# Side-chain requirements of a nanobody interface with an HxlR family regulator

The target is a DNA-binding transcriptional regulator of the HxlR family from Actinomycetes. The site of interest comprises its β-strands and the neighboring helices and loops, a surface that mixes charged and uncharged side chains. All structures and binding outcomes described here are computed, and none has been tested by experiment.

Target sequence: MRAQTEKAVREWQHTCAAEIAATVLAGAWKPVIMHELREAGVLRFRELARRTGGLSERGLTRQLRELEEDGLVARQVYPQVPPKVEYRLTEVGEEAQEVLDVMARWGRGYAARFGPGEPS

Starting nanobody: EVQLVESGGGVVQPGGSLRLSCAASGFALGGSAMYWYRQAAGIERELIASIWSRGKAKYVDSVKGRFTISRDNSENTMYLQMNSLRAEDTGLYYCAALVLRPGTAIYDIYWGQGTLVTVSS

Modelled complex:
């Protein structure tokens, strides 16, 4: 786990368990990455980079490391030339999709209420 | 020691059926994501089916409706029921498991040795 995740897990009974989820899932790119992995099942780095085109390769590497450290994504290295590196959701990552789906539903409702309005 | 052993491969005519088994040892498969992969000659292994701890199953389009993944947690065994087999289903079938490394948030993938399925007339 990342240090901030460990802290949230240790301390949630003094605050709220939702802080754990917020710490683990926060950021625009983690939900996008997890969605793409759910859709494809397994992706190599370049495939994931193409599907997250607004994120630099260094940024993607950082996000994947954080997701792996928190146990949401598994990274598998195959020793070949060039090396094959694959990413997939873990059990915990797959379970978190229900949370992300609810967040997306709520977010669309928020945007509809307070956003600039969509042309019909 | 984590070990996966496939069985049930063989030769079958088009339209036929086979049931593959994947016996697990060294971990309880009910708590792990489990997978079937297929490797045809000259092609990289491809994921064809997965089953998750709550029994959720996913399939690639080419096998959907024909193949069924299942497991028996009491026997620590995963299955792949293959119906309406076609020539393009010929290949080496591997099971795999994503197993949590104890005391960590890190998962490791383990592979079986594979079982051969040949669909020919």
């Amino acid at each position: 786990m990342r240090a901030q995740t460990e802290k949230a897990v240790r301390e949630w009974q003094h605050t709220c368990a939702a802080e754990i989820a917020a710490t683990v899932l926060a950021g625009a790119w983690k939900p996008v990455i997890m969605h793409e992995l759910r859709e494809a099942g397994v992706l190599r780095f370049r495939e994931l980079a193409r599907r997250t085109g607004g994120l630099s390769e260094r940024g993607l590497t950082r996000q994947l490391r954080e997701l792996e450290e928190d146990g949401l994504v598994a990274r598998q290295v195959y020793p070949q030339v060039p090396p094959k590196v694959e990413y997939r959701l873990t059990e915990v990552g797959e379970e978190a999709q229900e949370v992300l789906d609810v967040m997306a539903r709520w977010g669309r409702g928020y945007a509809a209420r307070f956003g600039p309005g969509e042309p019909s | 020691e984590v070990q996966l052993v496939e069985s049930g491969g063989g030769v079958v005519q088009p339209g036929g059926s086979l049931r593959l088994s994947c016996a697990a040892s060294g971990f309880a498969l009910g708590g792990s994501a489990m997978y079937w992969y297929r490797q045809a000659a000259g092609i990289e292994r491809e994921l064809i089916a997965s089953i998750w701890s709550r029994g959720k199953a996913k399939y690639v389009d080419s096998v959907k409706g024909r193949f069924t993944i299942s497991r028996d947690n009491s026997e620590n065994t995963m299955y792949l029921q293959m119906n309406s087999l076609r020539a393009e289903d010929t290949g080496l079938y591997y099971c795999a498991a994503l197993v949590l490394r104890p005391g960590t948030a890190i998962y490791d993938i383990y592979w079986g040795q594979g079982t051969l399925v040949t669909v020919s007339s």

Residues are numbered sequentially along each chain, without an antibody numbering scheme. Each mutant is compared with the parent sequence, meaning the best design at that point.

## The rim around target T90, E91 and E94

The first mutant swaps L to Y at position 98 and A to N at position 105, both in CDR3. L98 rests against target A74, R88 and T90, while A105 grazes target M1 and E68 to G71. Affinity is estimated to be far lower than the parent's. No reliable pose emerges; tyrosine may be too bulky, but the two effects cannot be separated.

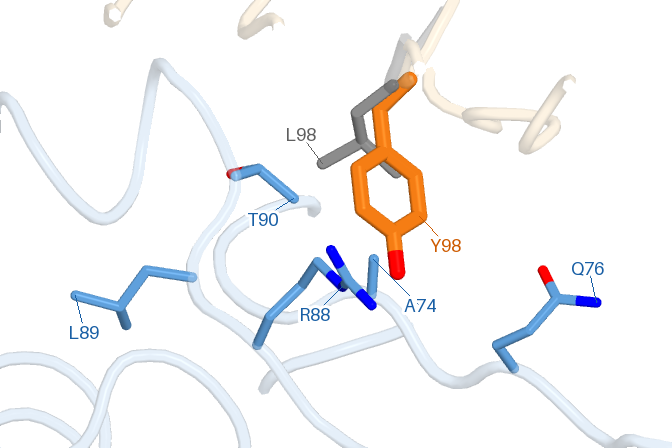
L to Y at position 98, overlaid on the parent pose, with the old side chain gray, the new one orange and target residues including A74, R88 and T90 blue. Throughout, dashed lines are the polar contacts of just the one model drawn; the text follows the consensus of the predictions, so the two can differ.

In CDR1, A to Y at position 33 replaces a residue whose backbone hydrogen-bonds to target E91. Predicted binding seems much weaker. The mutant cannot be placed with confidence, perhaps because a large ring prevents the backbone from approaching so closely.

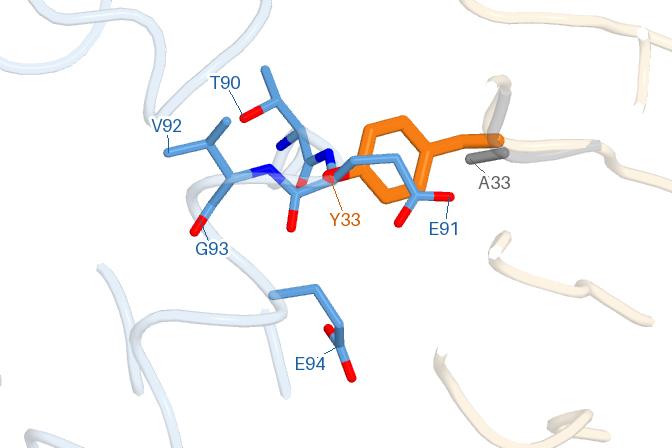
A to Y at position 33, overlaid on the parent pose beside target T90 to E94.

In CDR2, W to R at position 52 removes an indole that lies against target E91 and E94. As modeled, the swap severely impairs binding and leaves the pose uncertain. Although arginine complements glutamate in charge, nonpolar contact with the carbon stems of these side chains may matter more.

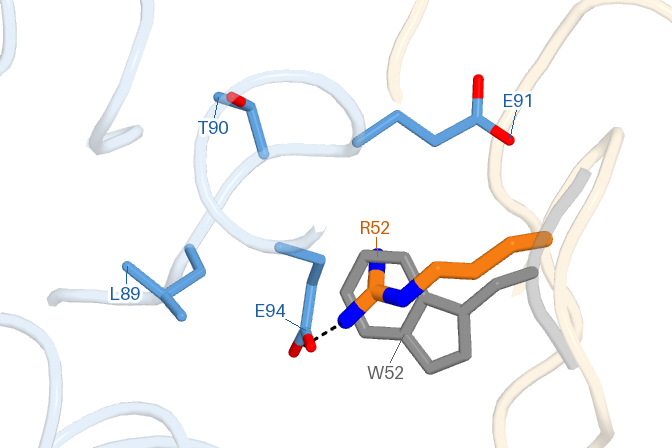
W to R at position 52, near target E91 and E94.

W to H at position 52 offers the same two glutamates a smaller, more polar ring. This seems to hurt predicted binding, though less than arginine does. Again no dependable pose results, suggesting that aromatic character alone is insufficient.

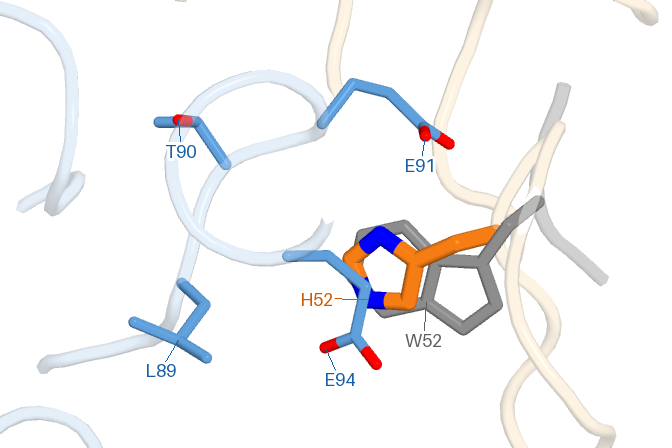
W to H at position 52, near target E91 and E94.

L to E at position 98 puts a charge where leucine meets target A74, R88 and T90. Affinity is estimated to be higher, and this mutant becomes the parent sequence. E98 keeps the T90 contact, forms a salt bridge with target R88 and hydrogen-bonds to the backbone of target E91, gains that plausibly outweigh the nearby negative charge of E91. Elsewhere, binder Y35 settles against target R88 and takes over a hydrogen bond to it from binder Y37, while binder K56 loses its salt bridge to target E94.

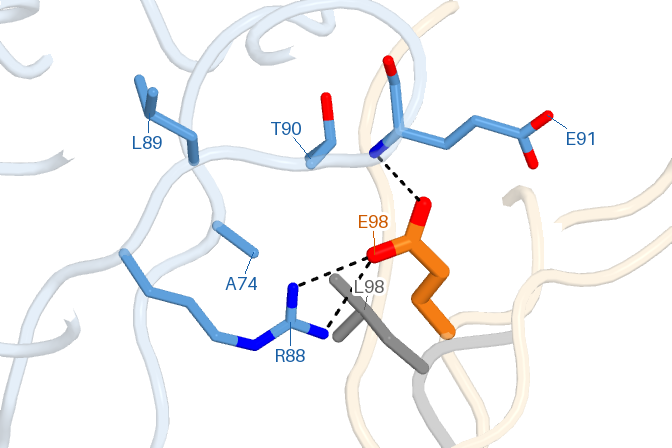
L to E at position 98, among target R88, T90 and E91.

The next mutant combines Y to P at position 35, removing the ring beside target R88, with S to G at position 53, where both backbone and side chain hydrogen-bond to target E91. Computed binding seems far weaker, and no convincing pose is found. Both swaps delete a hydroxyl and alter backbone flexibility, so either could be responsible.

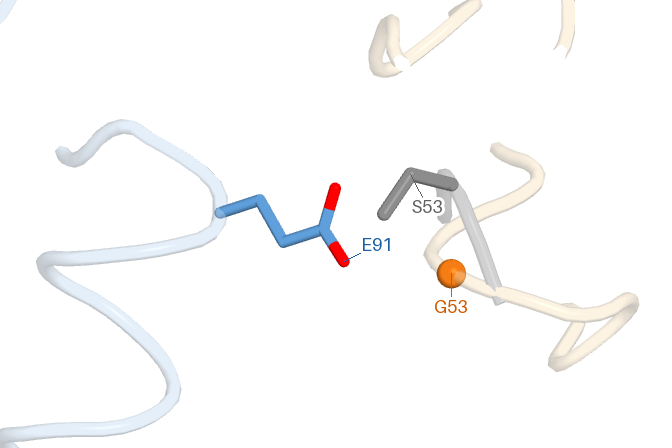
S to G at position 53, overlaid on the parent pose beside target E91.

S to K at position 53 changes only that serine bonded to target E91. In the model, it appears to impair binding. Lysine keeps the backbone hydrogen bond and lies along E91, but loses the side-chain bond and forms no salt bridge. A short hydroxyl probably fits this spacing better than a long, flexible cation.

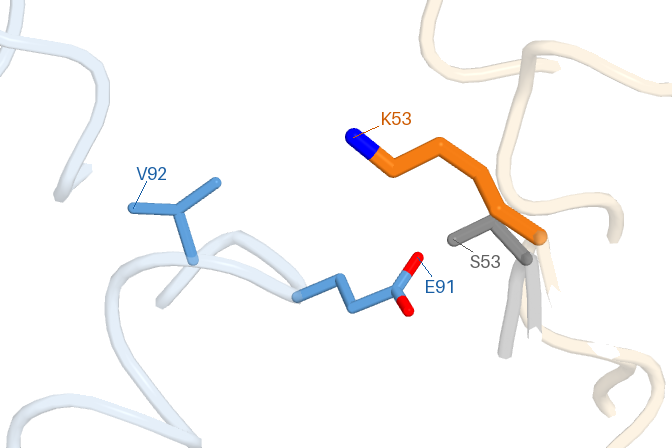
S to K at position 53, with target E91 and V92.

## The CDR3 flank and the CDR2 contact

W to F at position 52 is paired with I to E at position 109. In the parent, W52 covers target E91, E94 and E95, and I109 sits on target A74 and Q76. Estimated affinity is much lower. F52 still touches E91 and E94, and E109 gains a hydrogen bond to Q76 and a salt bridge with target R88. However, binder I106, Y107 and W111 lose contacts with target E68, V92 and the V77 backbone, respectively. The new polar bonds may come at the expense of how CDR3 is seated.

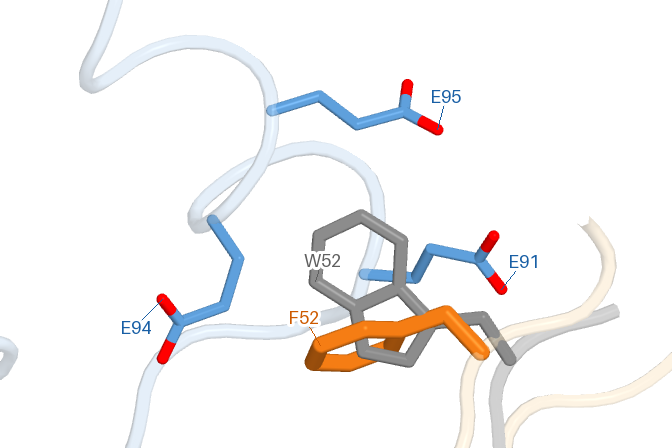
W to F at position 52, with target E91, E94 and E95.

Within CDR3, A to R at position 105 accompanies Y to N at position 107. A105 contacts target M1 and D70, while Y107 spans target G71, T90 and V92. Predicted binding seems far weaker, with no trustworthy pose. Crowding by arginine and loss of the tyrosine's broad surface are both plausible causes.

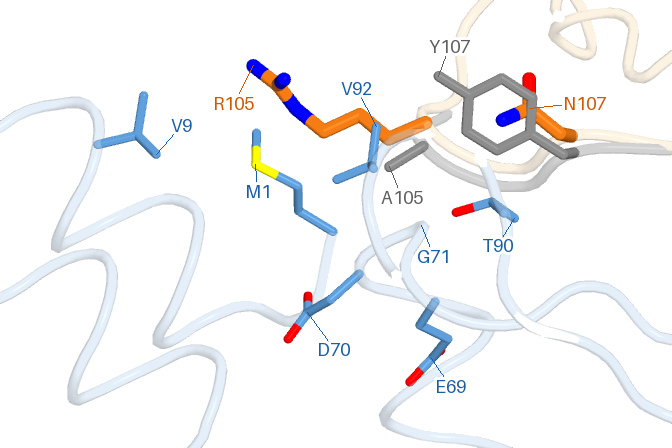
A to R at position 105 and Y to N at position 107, overlaid on the parent pose near target M1, D70, G71, T90 and V92.

W to F at position 52 is next made alone, shrinking the ring over target E91, E94 and E95. Modeled binding appears essentially unaffected, and the parent is retained. F52 touches only E91; binder E98 loses its salt bridge to target R88, while binder Y37 regains a hydrogen bond there. The full indole thus seems dispensable, which points to E109 as the likely liability in the earlier pair.

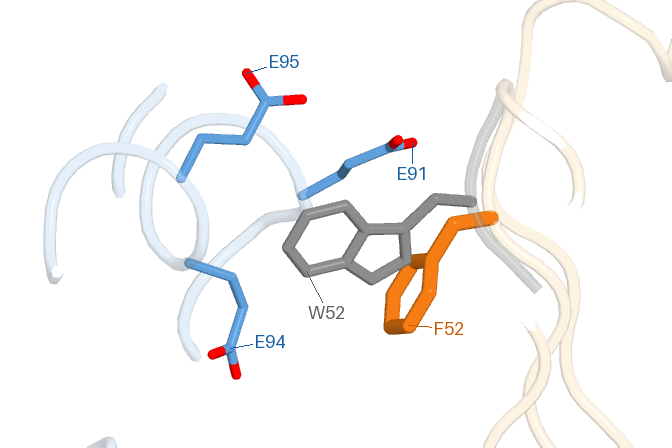
W to F at position 52, beside target E91, E94 and E95.

I to D at position 109 places a short acid where isoleucine meets target A74 and Q76. This seems to hurt predicted binding badly. The pose is unresolved, but the result agrees with the glutamate mutant: this patch of strand apparently prefers isoleucine's nonpolar surface to a carboxylate, which is costly to strip of water.

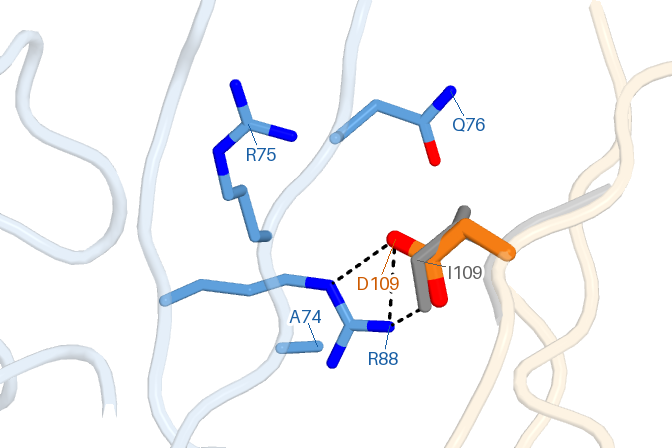
I to D at position 109, near target A74, Q76 and R88.

L to R at position 29, a CDR1 residue without persistent target contact, is combined with W to F at position 52, over the target's glutamate cluster. Affinity is estimated to be close to the parent's, and neither swap is kept. R29 makes no lasting contact either, which may explain its tolerance, and F52 touches target E91 and E94. Binder L47 gains contact with target V42, while binder W111 loses its contacts with target V77 and P79.

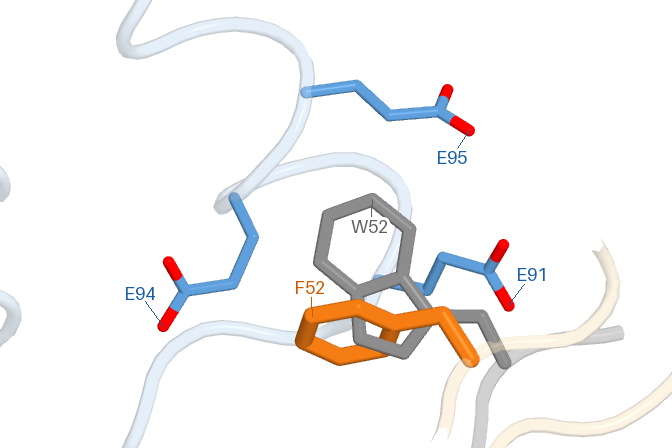
W to F at position 52, alongside target E91, E94 and E95.

I to N at position 106 substitutes an amide for the hydrocarbon resting on target E68. Computed binding seems much weaker, and the nanobody has no well-defined placement. That modest contact hardly explains so large an effect; isoleucine may also help shape CDR3.

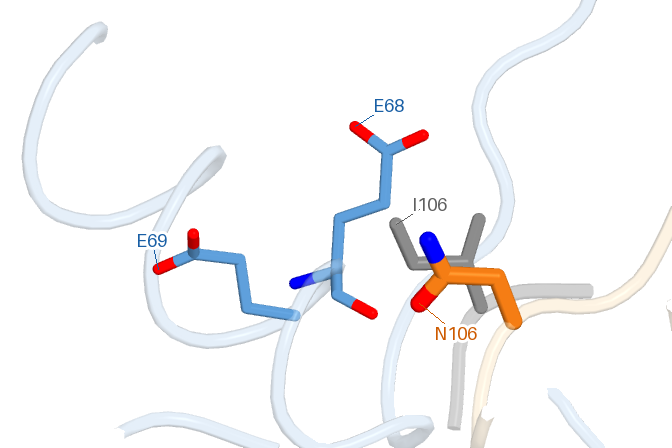
I to N at position 106, near target E68 and E69.

## Target R88 and the surrounding surface

Y to R at position 35 is joined by W to L at position 52. Y35 lies against target R88 and hydrogen-bonds to it, while W52 covers target E91, E94 and E95. As modeled, the pair enhances binding, and both swaps join E98 in the parent sequence. R35 rests against R88 despite their like charges, and L52 contacts E91. Binder Y37 regains its bond to R88, while binder E98 loses its salt bridge there and binder I106 loses its packing against target E68. These contacts do not readily explain the gain. Arginines can stack against one another, but neither swap can be credited alone.

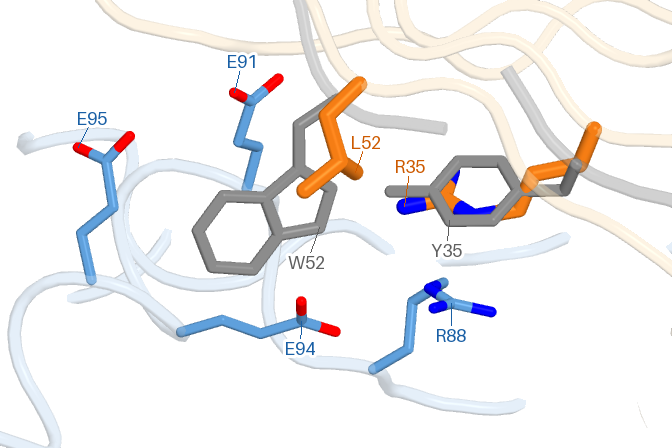
Y to R at position 35 and W to L at position 52, with target R88, E91, E94 and E95.

L to F at position 52 and I to L at position 109 alter the contacts with target E91 and with target A74 and Q76, respectively. Together they seem to hurt predicted binding severely, leaving no credible pose. Since phenylalanine is tolerated in the previous parent, the changed branching at position 109 is the likelier cause, although F52 could behave differently alongside R35.

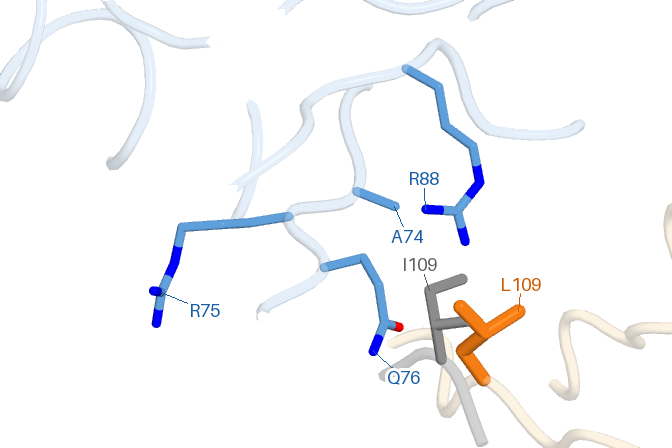
I to L at position 109, near target A74, Q76 and R88.

E to I at position 98 comes with I to Y at position 106. E98 touches target T90 and bonds to the target's E91 backbone, whereas I106 now only brushes target E68 and E69. Affinity is estimated to be far lower, and the pose is indeterminate. An isoleucine side chain cannot make that hydrogen bond, and tyrosine may disturb the loop, but their shares are unknown.

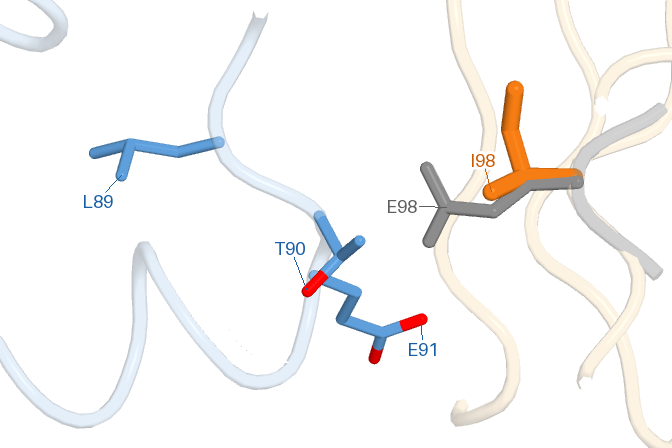
E to I at position 98, overlaid on the parent pose beside target L89, T90 and E91.

S to N at position 32, which has no stable target contact, is paired with I to L at position 109, on target A74 and Q76. Predicted binding seems much weaker. N32 likewise forms no lasting contact, while L109 touches target Q76 and R88 but no longer A74. Binder R35 and E98 gain salt bridges to target E94 and R88, respectively, and binder Y37 meets target V42. Against this, framework residues Y37, E44 and R45 lose their respective contacts with target Q76, K84 and Y78. Leucine, common to two poorly rated mutants, may shift how the nanobody sits on the strands, though it is never tested alone.

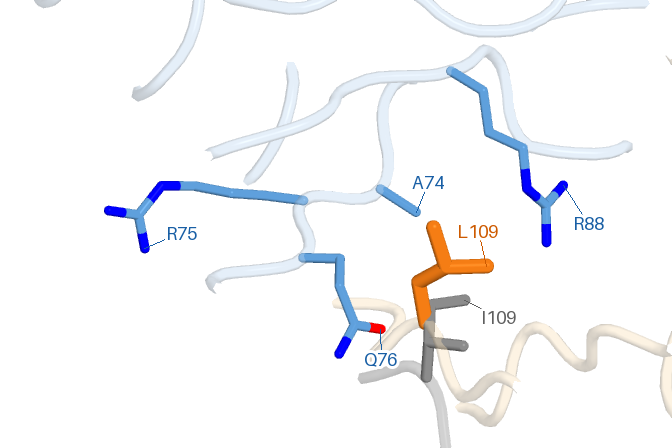
I to L at position 109, with target A74, R75, Q76 and R88.

## The assembled interface

The best design carries Y to R at position 35, W to L at position 52 and L to E at position 98. Its predicted binding is far better than that of the starting nanobody, and its interface is modeled with moderate confidence.

Final nanobody: EVQLVESGGGVVQPGGSLRLSCAASGFALGGSAMRWYRQAAGIERELIASILSRGKAKYVDSVKGRFTISRDNSENTMYLQMNSLRAEDTGLYYCAAEVLRPGTAIYDIYWGQGTLVTVSS

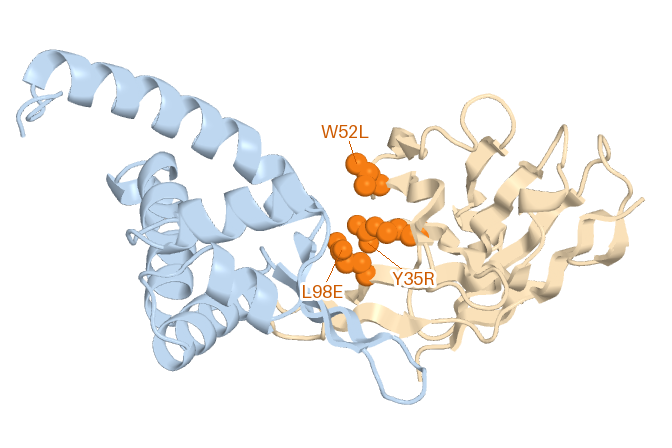
The final complex, with the target pale blue, the binder pale orange and the side chains that differ from the start shown as orange spheres.

Around target T90, E91 and E94, the predictions favor well-placed hydrogen bonds and nonpolar contact. On the binder, this means glutamate at position 98 to reach the target backbone, serine at 53, a small residue at 33 and a hydrophobic one at 52. Tryptophan and phenylalanine both serve at 52, and leucine paired with R35 fares best. Binder K58 adds a salt bridge to target E94.

In CDR3, the predictions favor keeping I106 and I109 and, on the evidence of a joint swap, the small A105 and aromatic Y107. Framework residues Y37, E44, R45 and W111 hold the target's strands and adjoining loop in the model, although none is varied here.

The predictions disfavor an acid at position 109, and probably even leucine, as well as asparagine at 106 and bulk at 33. They also argue against simple charge matching: basic residues at 52 or 53 weaken computed binding despite the nearby glutamates, and new salt bridges need not compensate for contacts lost elsewhere.